# Substitutions in a minibinder against FliT

The target is the flagellar protein FliT from Pseudomonadaceae: MTEEKEKKELIPGSAALGMSHWQCIDLMERAEDTLESVISSLTYLIHQERQKAQPDAALIAEWEALDDVVFNLDHSGLLDADVETYQRVISTYQQRNKELNEVVNRYMAAAKD

The starting design is a 79-residue minibinder: SEAEAIDAELVAALEQAGREFIQAQADYIELTAEVRADGSLGPDDREFRLKVLGFTLRHYGRQFVSAARRVYVHREDQQ

This is the structural model for those sequences.
């Protein structure tokens, strides 16, 4: 006797795209990891800039604004997110993460003298 | 069976992640209280330390959710 399994979407829109549950897990975790890395970089950079004798207030404000956006995405904006949202988060913030890592490397090098 | 062995491995991982998350919650409560009580910290340094502690707790929470997702998906695939 043949049984048909009814697949339930782990992420809205995933079934229409033929995604397995494992692909859904990979997608969700890639987006979460990307946002976490951006937040971690910004947290470090804001702190290091504030420790300077002459902090650049405009730069800190720029980083704080980005941090607010990414923090809200990470903590609530992915609630009930669909596949397109996860994909957009990854495509938007992977490049930003690379750019921030380069800045982090420069700050780390300067801190060591 | 192989499916039962995989289930057991995934459940064991979930149990371990749960214990680590419970410990991380206890550590977070204790360490944030210490940071808040430390009168030698400036406000920027206090904010930074609290944020780092929050990241640590969130990391263990995510590991717990990840382990739970894997048990769920494995069992759905067996039905």
């Amino acid at each position: 006797m043949t049984e048909e399994k009814e697949k339930k979407e782990l992420i809205p829109g995933s079934a229409a795209l033929g995604m397995s549950h494992w692909q859904c897990i990979d997608l969700m975790e890639r987006a979460e990891d990307t946002l976490e890395s951006v937040i971690s970089s910004l947290t470090y950079l804001i702190h290091q800039e504030r420790q300077k004798a002459q902090p650049d207030a405009a730069l800190i404000a720029e980083w704080e604004a980005l941090d607010d956006v990414v923090f809200n995405l990470d903590h609530s904006g992915l609630l009930d997110a669909d596949v397109e949202t996860y994909q957009r988060v990854i495509s938007t913030y992977q490049q930003r993460n690379k750019e921030l890592n380069e800045v982090v490397n420069r700050y780390m090098a300067a801190a060591k003298d | 069976s192989e499916a039962e062995a995989i289930d057991a491995e995934l459940v064991a991982a979930l149990e371990q992640a749960g214990r680590e998350f419970i410990q991380a919650q206890a550590d977070y409560i204790e360490l944030t209280a210490e940071v808040r009580a430390d009168g030698s910290l400036g406000p920027d340094d206090r904010e930074f330390r609290l944020k780092v502690l929050g990241f640590t707790l969130r990391h263990y929470g995510r590991q717990f959710v990840s382990a739970a997702r894997r048990v769920y998906v494995h069992r759905e695939d067996q039905q």

The site is a largely helical surface of the target. It includes an aromatic and hydrophobic patch (H21, W22, I25, M28), acidic residues (E29, E32, E36, D67, D74), and a stretch running through I39, T43, H47 and R50. The binder meets it with its second helix, where every substitution below lies. All structures and changes in binding come from computation, not experiment. Each candidate is made from, and compared with, the incumbent, the best design so far.

1. Binder D44 rests against target R50. What does D44->E do? Prediction: the substitution is neutral, and the starting design remains the incumbent. E44 keeps the negative charge but only grazes R50, so the extra length appears to offer nothing.

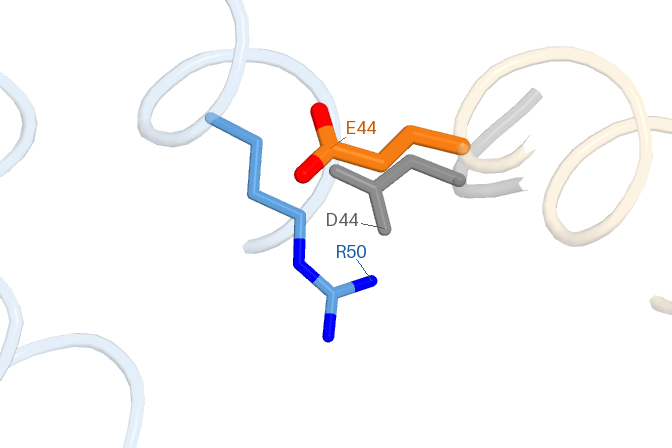
Binder D44->E beside target R50, with the old side chain gray, the new one orange and target residues blue. Only one of the repeated predictions is pictured each time, with dashes for its possible hydrogen bonds; the text counts only contacts that most of the models share.

2. Binder R58 forms a salt bridge with target D74, hydrogen bonds to its backbone and lies against H75. How does R58->H fare? Prediction: it ranks better and becomes the incumbent. H58 hydrogen bonds to D74 and still meets H75. Binder R62 takes up a bond to the D74 backbone, while binder F55 trades target T43 for E36. The compact ring may suit this spot by leaving room for R62.

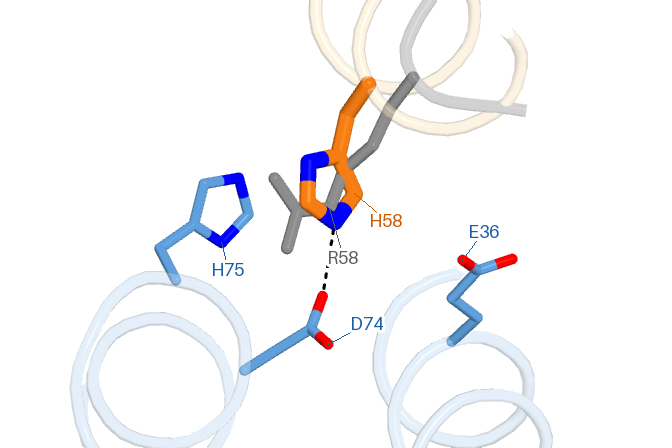
Binder R58->H with target E36, D74 and H75.

3. Binder K51 lies along target T43 and pairs with D67. What follows from K51->S? Prediction: this candidate ranks far worse. S51 has no salt bridge and scarcely reaches T43, and binder F55 shifts from target E36 and S40 to T43. Lysine probably serves twice here, its hydrocarbon stem covering the surface and its charged tip reaching the acid.

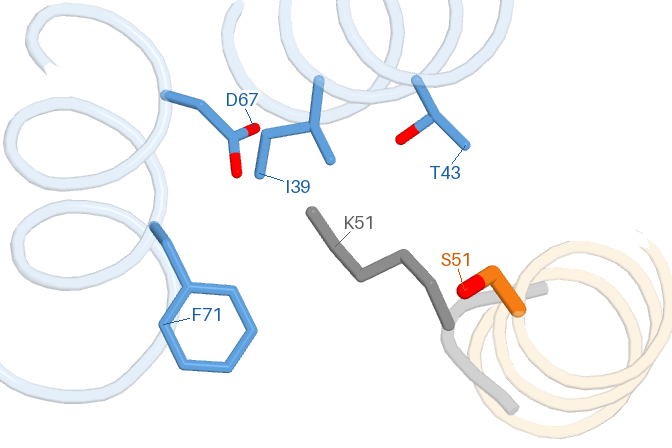
Binder K51->S with target I39, T43, D67 and F71.

4. Binder R62 forms salt bridges with target E32, E36 and D74, and also bonds to the D74 backbone. What is the effect of R62->H? Prediction: it is deleterious. H62 touches E32 and hydrogen bonds to E36, but the salt bridges are gone. A shorter, mostly uncharged side chain seems unable to span this acidic cluster.

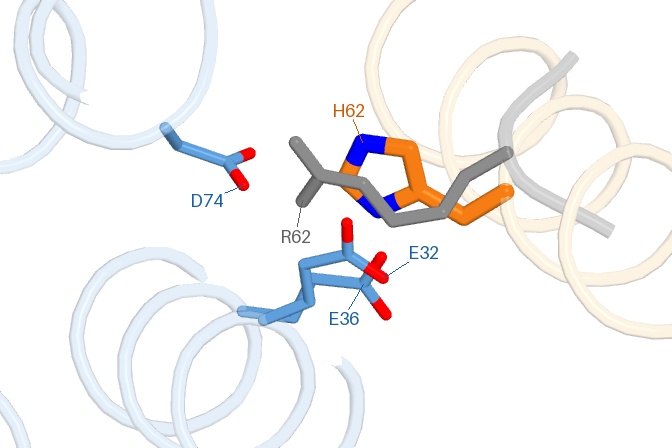
Binder R62->H with target E32, E36 and D74.

5. Binder V52 only brushes target T43. How does V52->Y compare? Prediction: it ranks worse. Y52 finds no consistent partner on the target, so the added bulk brings no new interface. With so little contact lost, the contacts do not explain the decline.

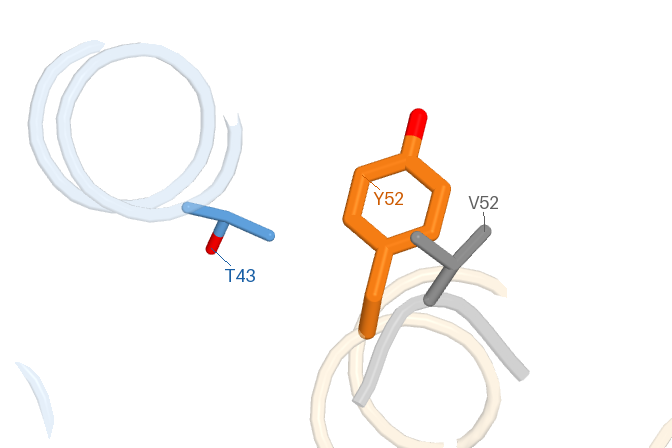
Binder V52->Y near target T43.

6. Binder R62 sits in the acidic cluster, while binder E76 lightly touches target K7 and H21. What happens with R62->S + E76->D? Prediction: the pair is strongly deleterious. S62 has no lasting target contact, and D76 just grazes H21. Binder H58 also loses its contact with target H75, and binder H59 its hydrogen bond to E36. Losing the arginine is the likelier cause, though the two substitutions are not separated.

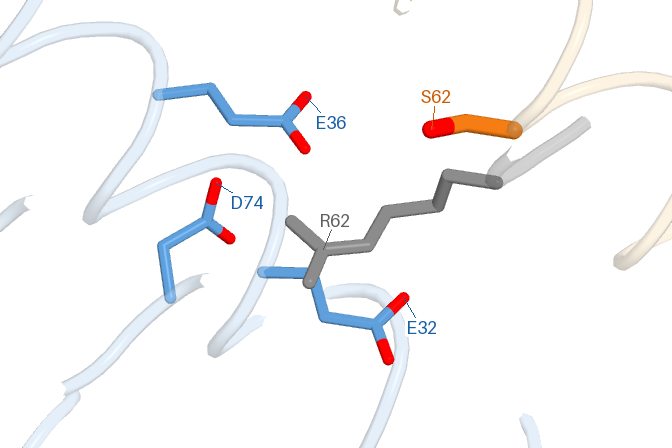
Binder R62->S with target E32, E36 and D74.

7. Binder F48 covers target T43 and H47. Binder R70 lies across target W22 and I25 and pairs with E29. Where does F48->Y + R70->Q rank? Prediction: it ranks worse than the incumbent. Y48 keeps the same partners, whereas Q70 leaves W22 and only skims I25 and E29. That points toward the lost charge and reach at position 70, without ruling out a cost from tyrosine.

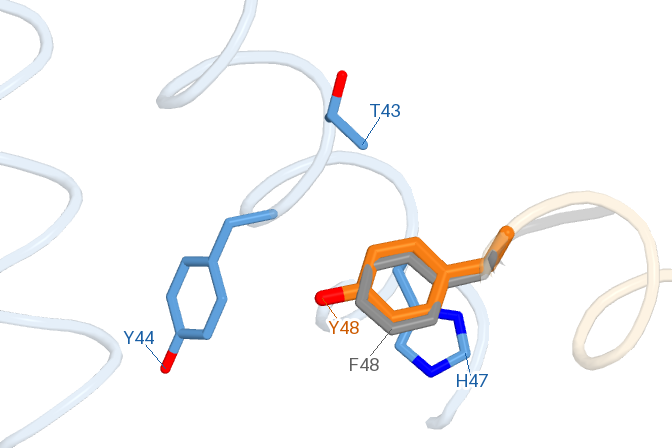
Binder F48->Y with target T43, Y44 and H47.

8. Binder E47 forms a salt bridge with target R50. What comes of E47->Q? Prediction: the ranking is essentially unchanged, and the incumbent stays. Q47 makes only faint contact with R50. This salt bridge seems to contribute little, perhaps because ion pairs at the edge of an interface compete with water.

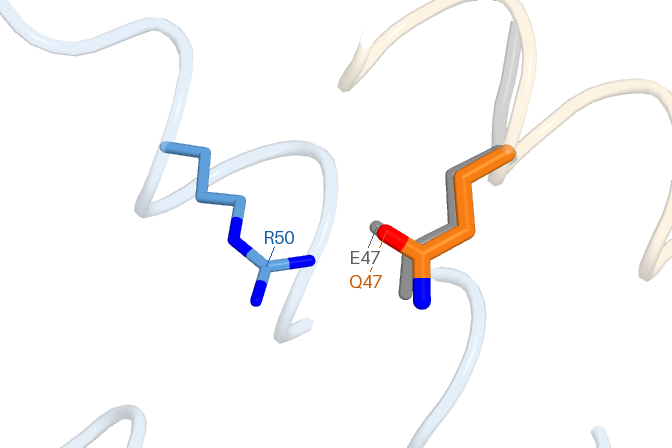
Binder E47->Q beside target R50.

9. Binder H58 hydrogen bonds to target D74 and touches H75, and binder E76 remains on the fringe of K7 and H21. What does H58->R + E76->V give? Prediction: the combination is neutral and is not kept. R58 regains its original contacts, and V76 settles against H21. Binder R62 loses its bond to the D74 backbone, and binder R70 its contact with target I25. Since arginine at 58 ranked below histidine earlier, a gain from valine may be offsetting the reversal.

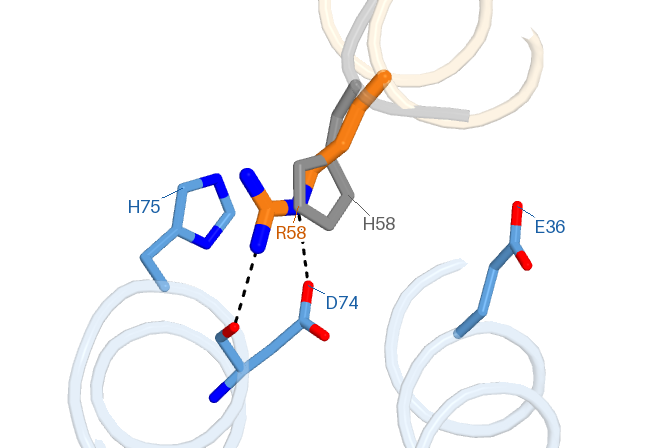
Binder H58->R with target E36, D74 and H75.

10. Binder D44 leans on target R50, and binder E76 makes glancing contact with K7 and H21. How does D44->N + E76->L fare? Prediction: it is beneficial, and both substitutions pass into the new incumbent. N44 stays against R50, and L76 rests on H21. Binder D77 gains a hydrogen bond to H21, while binder H59 loses its bond to target E36. A nonpolar side chain against the H21 ring is a plausible source of the gain, but neither substitution is tested alone.

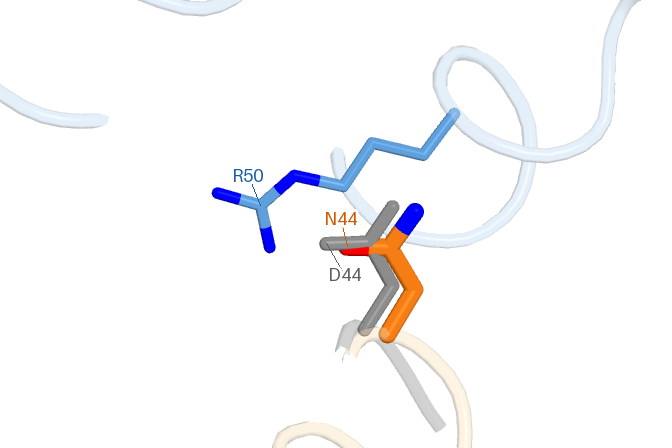
Binder D44->N beside target R50.

11. Binder R70 contacts target W22, I25 and E29, and binder D77 now hydrogen bonds to H21 and W22. What is the result of R70->M + D77->I? Prediction: the candidate ranks far worse. Both new side chains touch W22, but the salt bridge, the I25 contact and the hydrogen bonds all disappear. Hydrophobic contact alone apparently cannot replace these polar interactions, although each substitution's share is unknown.

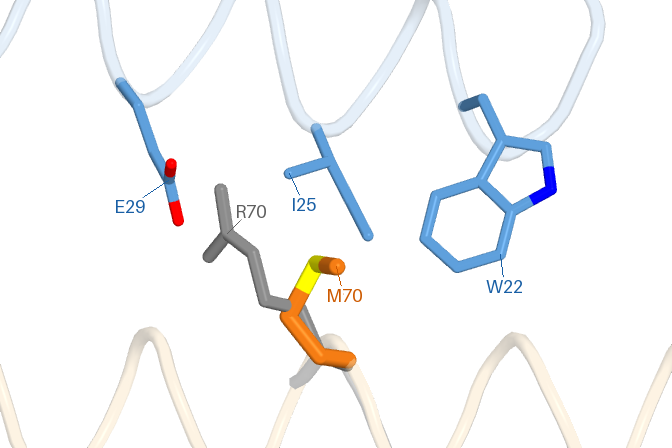
Binder R70->M with target W22, I25 and E29.

12. Binder F55 lies against target E36, I39 and S40. What does F55->L do? Prediction: it ranks better and takes over as the incumbent. L55 nestles among target I39, T43 and F71. Binder K51 adds a hydrogen bond to T43 and a contact with F71, and binder H59 recovers its bond to E36. The smaller, branched side chain probably fits this mostly nonpolar patch more closely and lets its neighbors settle.

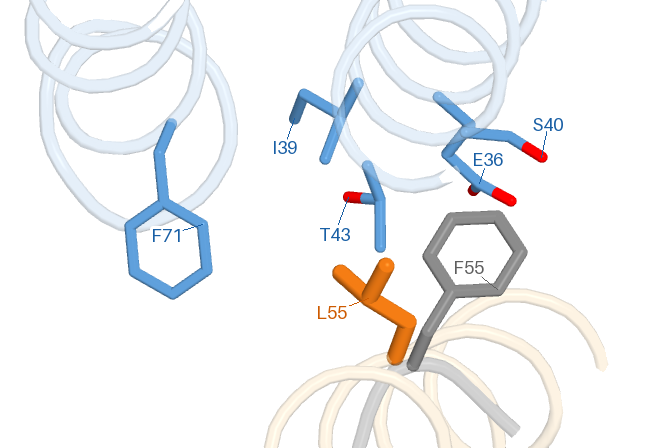
Binder F55->L with target E36, I39, S40, T43 and F71.

13. Binder D45 has only marginal contact with target H47 and Q51. How does D45->H rank? Prediction: it is level with the incumbent and is not adopted. H45 rests against H47, and binder E47 is no longer close to the like-charged target E64, but binder H58 loses a hydrogen bond to target H75. These small changes may cancel, or simply matter little.

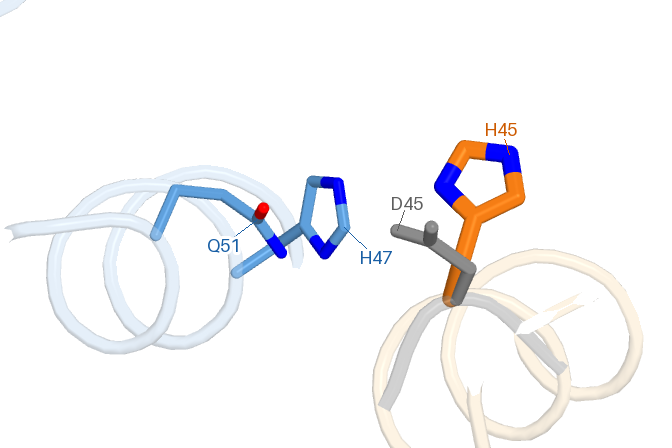
Binder D45->H with target H47 and Q51.

14. Binder R62 still bridges target E32, E36 and D74. What follows from R62->N? Prediction: the substitution is deleterious. N62 keeps only a hydrogen bond to E36. Binder K51 also loses its bond to target T43, and binder L55 its contact with F71. As with histidine, hydrogen bonding seems a poor replacement for a long, positive side chain.

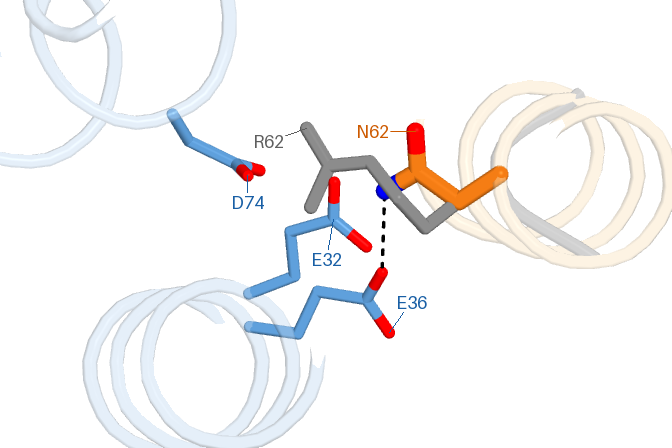
Binder R62->N with target E32, E36 and D74.

15. Binder E47 pairs with target R50 and sits near E64. Binder R69 lies over target I25 and M28 and forms salt bridges with E29 and E32. What happens with E47->Q + R69->Q? Prediction: this candidate ranks worse. Q47 hydrogen bonds to R50, while Q69 retains only I25. Binder R62 switches from target D74 to D33, and binder D77 loses its bond to W22. Because E47->Q alone was neutral in an earlier incumbent, the loss of R69 is the probable cause.

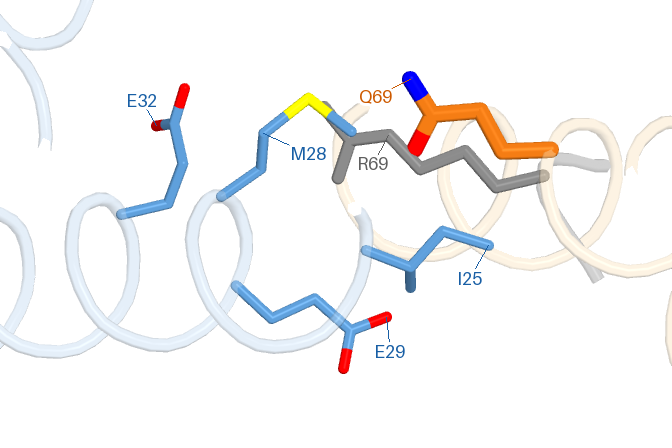
Binder R69->Q with target I25, M28, E29 and E32.

16. Binder R62 holds its salt bridges to target E32, E36 and D74. What is the effect of R62->E? Prediction: it ranks worse, leaving the incumbent in place. E62 loses those bridges and brings a negative charge close to E32, and binder R69 loses its pairing with target E29. Repulsion may contribute, but uncharged replacements also rank worse, so the missing arginine is the common thread.

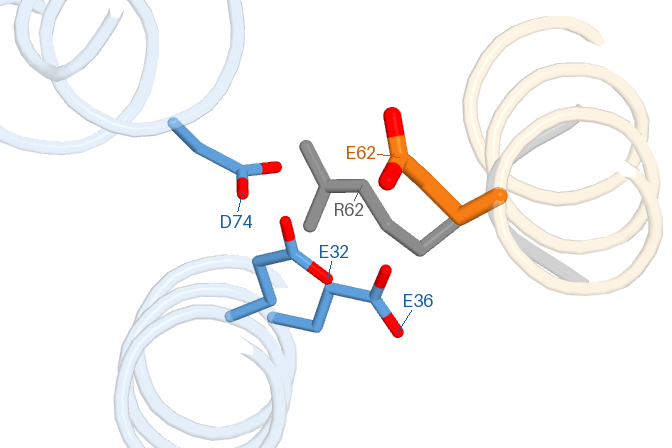
Binder R62->E with target E32, E36 and D74.

The best design overall is candidate 12, which carries D44->N + F55->L + R58->H + E76->L. It ranks far better than the start, and its interface is predicted with confidence.

Its sequence is: SEAEAIDAELVAALEQAGREFIQAQADYIELTAEVRADGSLGPNDREFRLKVLGLTLHHYGRQFVSAARRVYVHRLDQQ

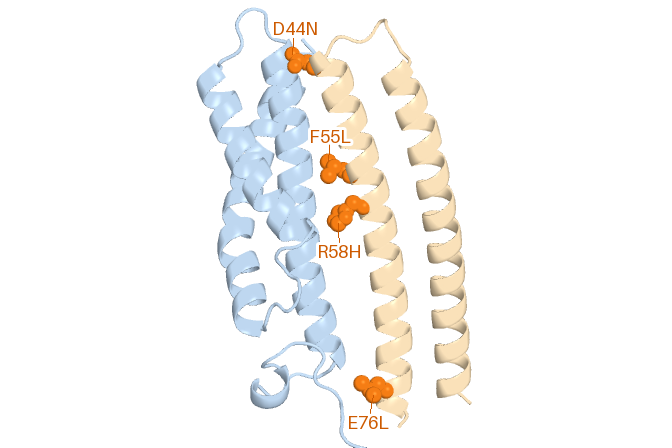
The final complex, with the target pale blue, the binder pale orange and the side chains that differ from the start as orange spheres.

What does this target want from a binder? The predictions favor long, positive side chains facing its acids. The clearest cases are binder K51, which reaches target D67 across T43, and binder R62, which spans E32, E36 and D74. Binder R69 and R70, which combine salt bridges with coverage of the target's I25 patch, also look worth keeping, though they are changed only in paired substitutions.

In the middle of the interface, the predictions prefer compact side chains: leucine over phenylalanine at binder 55, against target I39, T43 and F71, and histidine over arginine at 58, beside D74 and H75. More tentatively, they favor a nonpolar residue at 76 against target H21, with D77 retained for hydrogen bonding. Binder F48 and V73 supply further modelled nonpolar contact, but their importance is not isolated. Binder positions 44, 45 and 47 appear tolerant of the changes tried.

The predictions argue against serine at 51, short or acidic residues at 62, tyrosine at 52, and replacing both R70 and D77 with hydrophobic side chains.